# Substitutions in a nanobody against a Paracoccus TfoX N-terminal domain-containing protein

Target, the TfoX N-terminal domain-containing protein from Paracoccus: MVRDPGLEQAIRDDLGDVPALSEKPMFGGLCFLSHGNMICAARQGGAMYRVGKPRYHDALALPGAAPMIHGGREKPGYVWLPDPQLSDDATRARLTGWALECVAALPPKE

Starting nanobody, numbered sequentially along the chain: DVQLVESGGGLVQPGGSLRLSCAASGRISILFSMGWFRQAPGKEREFIGAISLIFGKTYYAVSEKGRFTISRDNSKNTLYLQMNSLRPEDTAVYYCAASIFFRIDRSPERWQYWGQGTLVTVSS

Modelled complex:
Amino acid sequence: MVRDPGLEQAIRDDLGDVPALSEKPMFGGLCFLSHGNMICAARQGGAMYRVGKPRYHDALALPGAAPMIHGGREKPGYVWLPDPQLSDDATRARLTGWALECVAALPPKE
Amino acid sequence: DVQLVESGGGLVQPGGSLRLSCAASGRISILFSMGWFRQAPGKEREFIGAISLIFGKTYYAVSEKGRFTISRDNSKNTLYLQMNSLRPEDTAVYYCAASIFFRIDRSPERWQYWGQGTLVTVSS
């Protein structure tokens, strides 16, 4: 599995001045966190965004968006978007904002 | 879509204060930042400052040196610009802007929604 430095930089730029931003390598990719809560993660082929349950169906309506499936089960509130659609600044902005909205409502994990 | 309506402009003497308001309506749930710009005659639109709608953090252009304060009324979707110690050089049309981007950008091109502007004249 190969990291995607270009996508990582684009997401880093989108996130800008997020409070207590940190990055952690995950298996084959890079995870972005605010106060220890995951916002999104990038890897070869696309990115996952933690948009939360209230925004989940709005996020799934984006072209190319897909549910995250783990162990044969959908993970509500987590959306995958493939690389081609992530090159669109407006799409990344929408997902970034929804993910930050979700994370901002969470208690810190420090 | 999204509509922004500024108010509170007018004529004020040097050293005076003025508070501008920007009422946001429509699909405001898509917005992640709001800010203020101004345009003096013969000049480009100039970034004044902005606020993150998620975290409430404010950002200011260096040129303001603490004379201007951005605040927000969460219950009314209204953005404010408090301007103190006004100078003739502050004479401009003041614009409210809003963006779907979380990252605050000084470039007007990165802001998708704009009000019509409100004129502030600082003169005797």

All structures and binding outcomes here were computed, and none rests on an experimental measurement.

## Round 1: F102L

When F102L was introduced into the starting design, predicted binding declined sharply. F102, in the binder's CDR3 loop, had rested against target residues L15, D17, V18 and L100, whereas the leucine variant could not be placed reliably on the target. Leucine is also hydrophobic, so this mostly nonpolar patch probably needed the breadth of an aromatic ring.

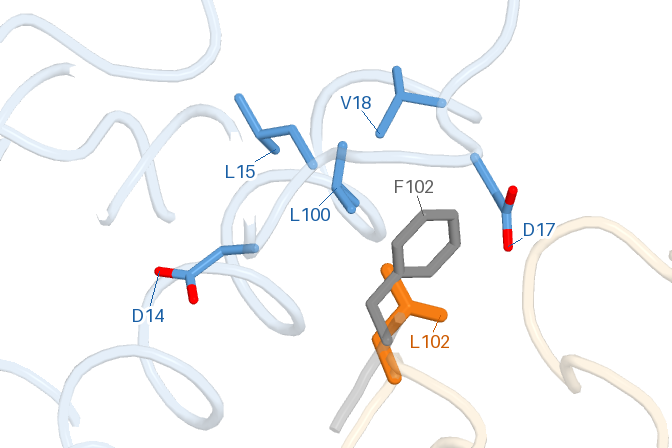
F102L is shown with the old side chain in gray, the new one in orange, and target residues D14, L15, D17, V18 and L100 in blue. Each close-up shows one of several predicted models, with close polar atoms joined by dashes; the text goes by what most predictions agree on, which may be fewer bonds.

## Round 2: R110E

Had the binder taken on R110E, the expected result would have been a large loss of binding. R110 in CDR3 had formed a salt bridge with the target's D89, and no dependable complex emerged with glutamate. Reversing the charge presumably exchanged an attraction for repulsion between two carboxylates.

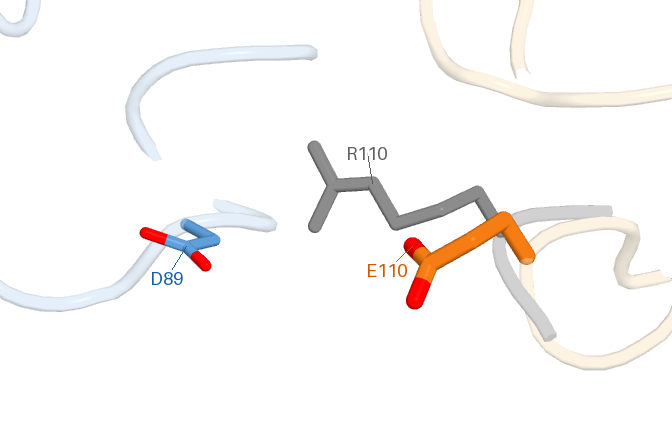
R110E is shown beside target residue D89.

## Round 3: F55W

F55W was unfavorable for predicted binding, though less so than the preceding substitutions. F55 in CDR2 had lain against the target's P19 and A104, one in a loop and the other in a helix. How the tryptophan variant sat was uncertain, but its larger ring system may have fitted these compact nonpolar residues less neatly than a phenyl ring did.

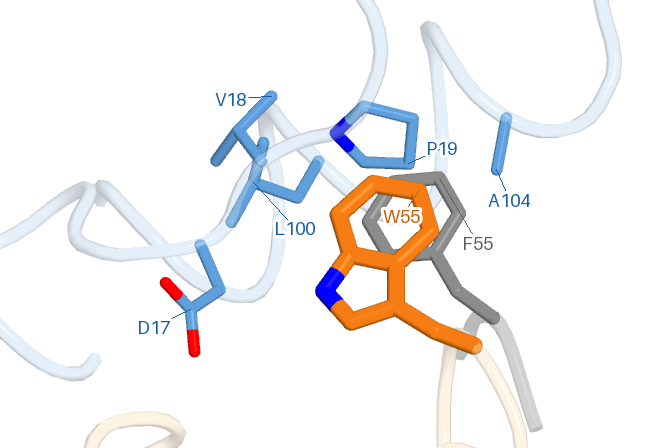
F55W is shown with target residues D17, V18, P19, L100 and A104.

## Round 4: I100F

When I100F entered the running best, still the starting design, modelled binding fell steeply. I100 in CDR3 had made contact with A90 on a target helix, and the variant had no well-defined binding position. Alanine lets a partner approach the helical backbone closely, which may have made this site sensitive to side-chain shape.

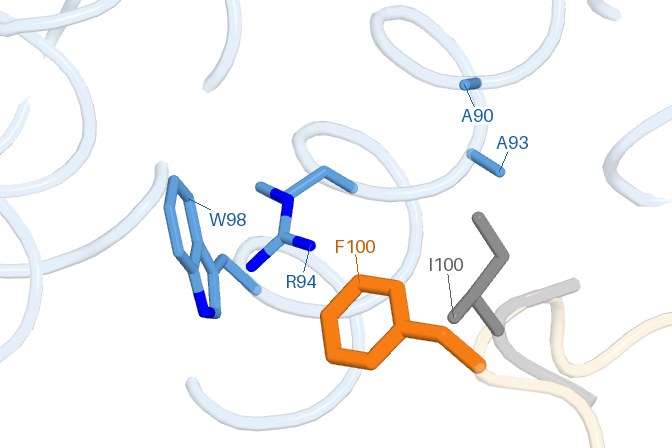
I100F is shown with target residues A90, A93, R94 and W98.

## Round 5: S29Q

Adopting S29Q would have meant a loss of predicted binding. S29 in CDR1 had only grazed the target's R55, and the glutamine variant gave no trustworthy arrangement. A longer polar side chain may have been harder to accommodate, but so faint a contact did not explain the decline.

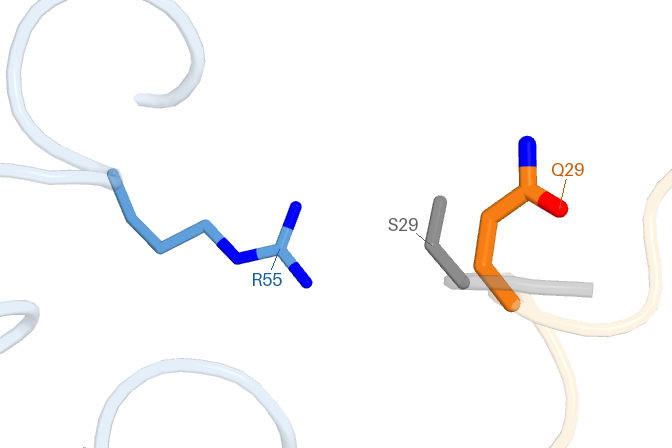
S29Q is shown beside target residue R55.

## Round 6: R103H

R103H was strongly unfavorable for computed binding. R103 in CDR3 had brushed the target's D13, D14 and G16; with histidine, the binder's placement became uncertain. Although those contacts were light, two involved acidic residues, and electrostatic attraction does not require tight packing. Histidine, shorter and mostly uncharged at neutral pH, probably gave up that attraction.

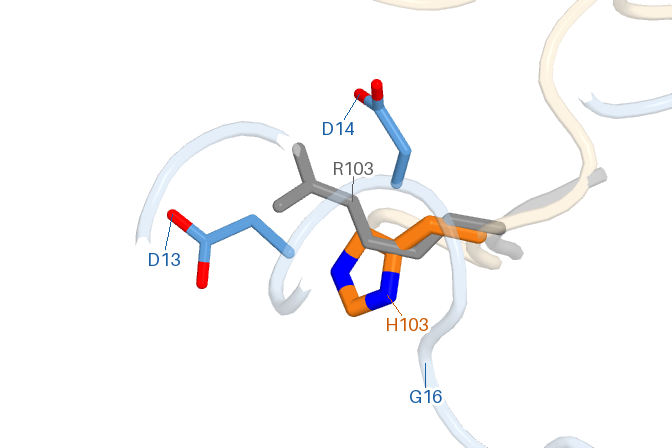
R103H is shown with target residues D13, D14 and G16.

## Round 7: R103S

When R103S was introduced, predicted binding also dropped far below that of the running best. No reliable complex was obtained to show what replaced arginine's light contacts with the target's D13, D14 and G16. Since a small hydroxyl group fared as poorly as an imidazole ring, the likely common cause was the loss of arginine's reach and positive charge.

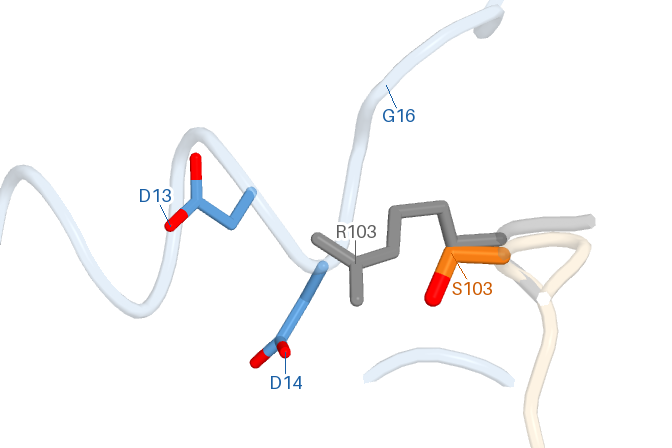
R103S is shown with target residues D13, D14 and G16.

## Round 8: F101L

Had the binder acquired F101L, a large loss of binding would have been expected. F101 in CDR3 had pressed against the target's D89 and A93, about one helical turn apart. The leucine variant found no convincing position, suggesting that a flat ring covered this stretch better than a smaller, branched group. The starting design remained the running best.

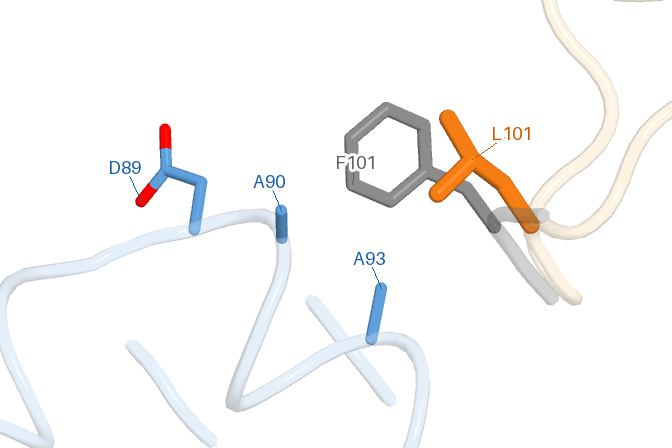
F101L is shown with target residues D89, A90 and A93.

## Round 9: F32Y

F32Y was strongly favorable for predicted binding, and the variant became the running best. F32 in CDR1 had lain over the target's G97, where the absence of a side chain leaves room for a ring against the helix. Tyrosine kept that contact, added packing against the target's E101, and formed hydrogen bonds to both E101 and R94.

The two side chains differ only by a hydroxyl group, so the gain plausibly came from adding polar interactions while preserving the ring's fit. The bond to E101 recurred in later models of this design, whereas the one to R94 did not and was therefore less certain.

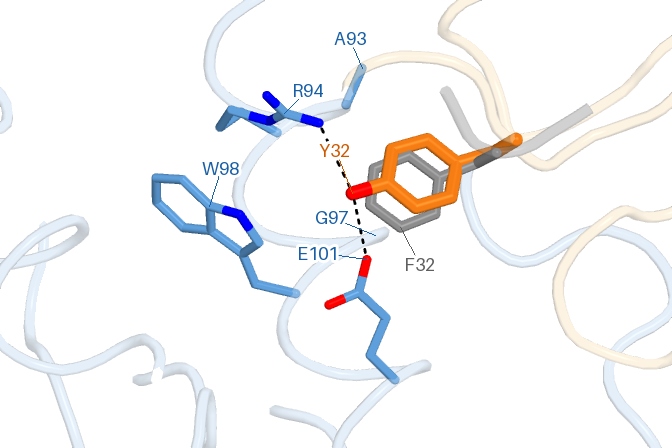
F32Y is shown with target residues A93, R94, G97, W98 and E101.

## Round 10: D105R

When D105R was added to the running best, predicted binding improved, and the substitution was carried forward with F32Y. D105 in CDR3 had made no consistent contact with the target, while arginine just reached the target's D13. No salt bridge appeared, and this glancing contact alone hardly explained the gain. Replacing a negative charge with a positive one near the target's D13 and D14 may have improved longer-range electrostatics.

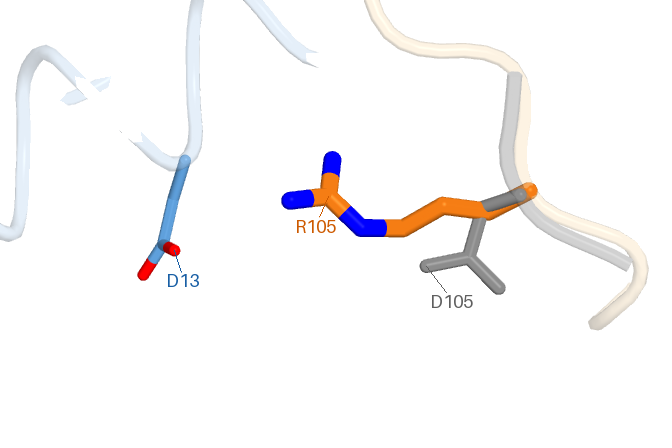
D105R is shown beside target residue D13.

## Round 11: I54Q

Taking on I54Q would have cost the binder heavily in modelled binding. I54 in CDR2 had leaned on the target's L100, a pairing of two aliphatic side chains, and the glutamine variant could not be positioned with confidence. An amide needs hydrogen-bonding partners to repay the loss of its surrounding water, and this nonpolar spot probably offered none.

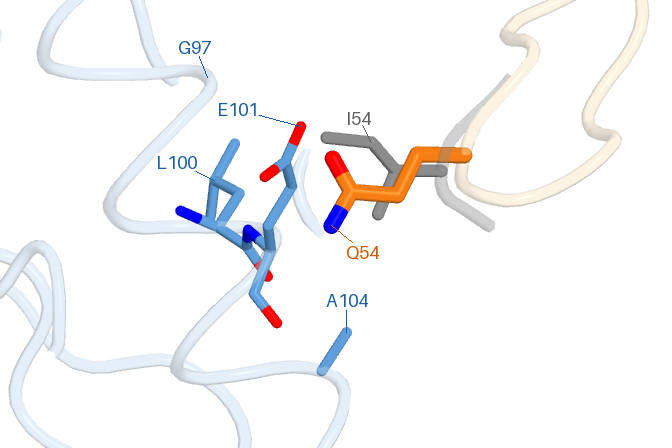
I54Q is shown with target residues G97, L100, E101 and A104.

## Round 12: Y32K

Y32K was highly unfavorable for predicted binding. The binder's Y32 had packed against the target's G97 and E101 and hydrogen-bonded to the latter; lysine left the complex poorly defined. Although lysine could in principle pair with glutamate, positive charge alone was evidently insufficient. Its flexible chain may have lacked the flat surface suited to lying over G97.

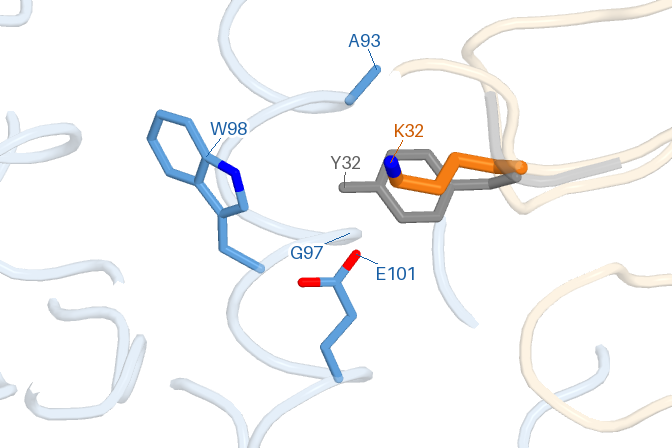
Y32K is shown with target residues A93, G97, W98 and E101.

## Round 13: Y59N

When Y59N was introduced, computed binding declined severely. Y59 in CDR2 had both rested against the target's D17 and formed a hydrogen bond to it, and no credible binding geometry was found for the variant. Asparagine can also donate hydrogen bonds, but it was probably too short to reach the same partner or replace the ring's packing.

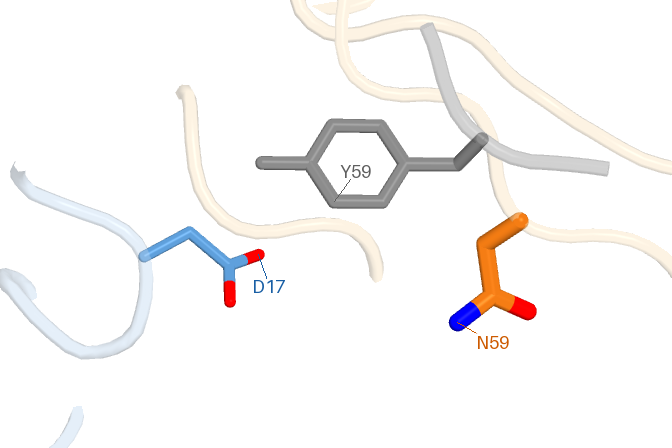
Y59N is shown beside target residue D17.

## Round 14: F55I

Had the binder taken on F55I, the predicted result would have been a large loss of binding. The phenyl ring had spanned the target's P19 and A104, while the isoleucine variant had no secure placement. With tryptophan also disfavored, hydrophobicity alone seemed inadequate here. The milder loss with tryptophan suggested a preference for an aromatic face, best supplied at the size of phenylalanine.

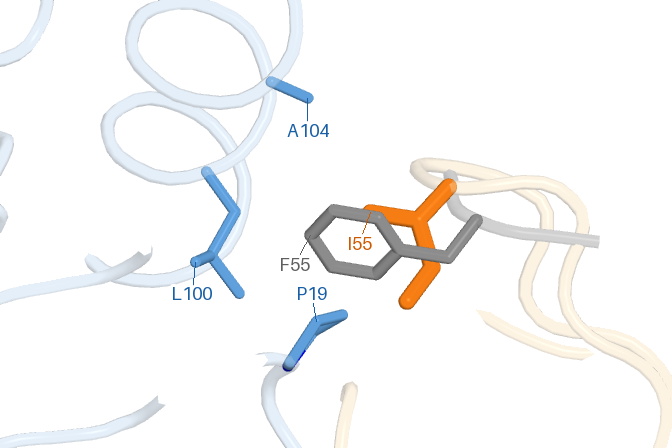
F55I is shown with target residues P19, L100 and A104.

## Round 15: I100L

I100L was markedly unfavorable for modelled binding. In the running best, the binder's I100 had nestled against the target's A90 and A93, but leucine kept no consistent contact with the target. Because the two residues are isomers, the loss pointed to shape: moving the branch one carbon farther from the backbone apparently spoiled the fit to the two alanines.

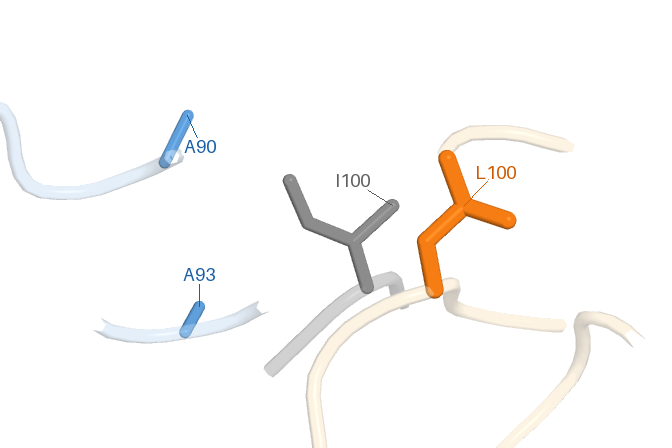
I100L is shown with target residues A90 and A93.

## Round 16: I100V

When I100V was introduced, predicted binding fell sharply. Isoleucine's packing against the target's A90 and A93 dwindled to a marginal contact with A93. Elsewhere, the binder's K57 lost its salt bridge to the target's D17, and Y59 lost its hydrogen bond to the same residue.

Valine retains isoleucine's branch point but is one carbon smaller. Together with the phenylalanine and leucine variants, this suggested that both length and branching mattered, and that the fit at position 100 helped hold CDR2 in register.

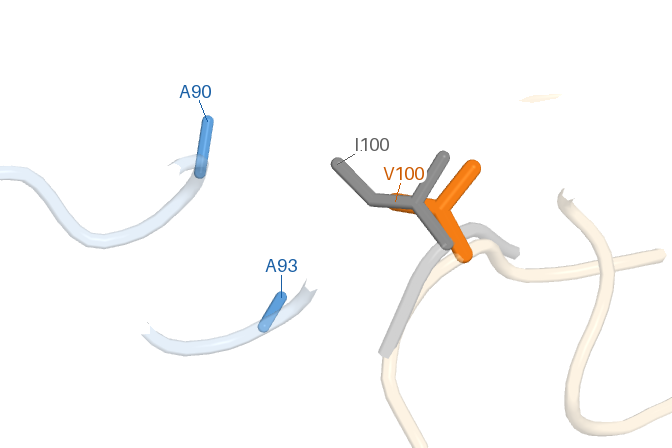
I100V is shown with target residues A90 and A93.

## Round 17: Y32R

Adopting Y32R would have left predicted binding about the same, so the running best kept tyrosine. Arginine preserved the contact with the target's G97 and formed a salt bridge to E101 in place of tyrosine's hydrogen bond and packing there. Unlike lysine, arginine ends in a planar group, which may have let it combine a flat surface with a polar link much as tyrosine did.

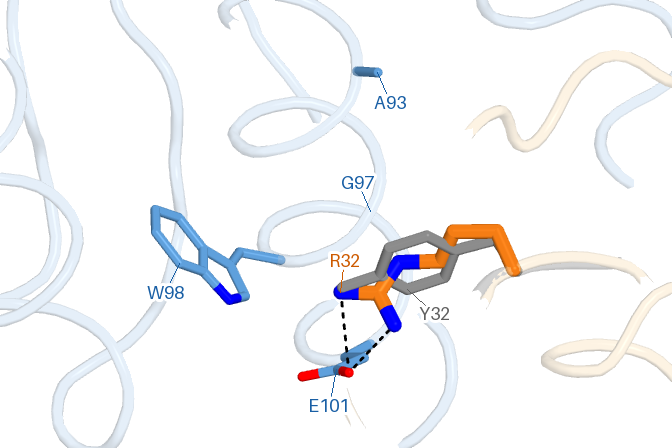
Y32R is shown with target residues A93, G97, W98 and E101.

## The final design: F32Y/D105R

The best design overall carried F32Y/D105R. Its predicted binding was far better than that of the starting nanobody, although confidence in the modelled interface was only moderate.

Final sequence: DVQLVESGGGLVQPGGSLRLSCAASGRISILYSMGWFRQAPGKEREFIGAISLIFGKTYYAVSEKGRFTISRDNSKNTLYLQMNSLRPEDTAVYYCAASIFFRIRRSPERWQYWGQGTLVTVSS

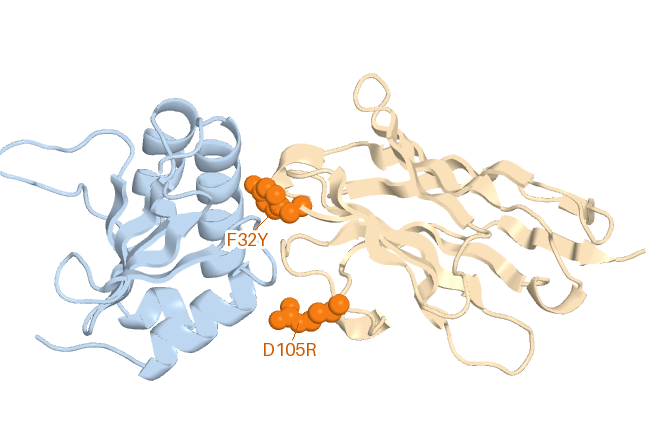
The whole final complex is shown with the target in pale blue, the binder in pale orange, and the side chains changed by F32Y/D105R as orange spheres.

## What the predictions favored

The predictions favored a binder with closely fitted nonpolar side chains. In CDR3, these were I100 against the target's A90 and A93, F101 against D89 and A93, and F102 against L15, V18 and L100. In CDR2, I54 met the target's L100, and F55 met P19 and A104. Binder position 32 was best served by tyrosine or arginine, each able to cover the target's G97 and bond to E101.

Around this core, the target's acidic residues favored positive charges and long hydrogen-bond donors. The binder's K57 and Y59 engaged D17, and in the final model its R103 bonded to the backbone of D13 and lay against G16. Arginine was also preferred to an acidic residue at binder positions 105 and 110, although neither made a firm contact in that model. The binder's R27 sat near the like-charged target residue R94, a possible liability that went untested.

The changes to avoid, on these predictions, were replacing interface rings with aliphatic or short polar groups, enlarging S29 or F55, reshaping I100, making I54 polar, removing arginine from position 103, and placing negative charge near the target's aspartates.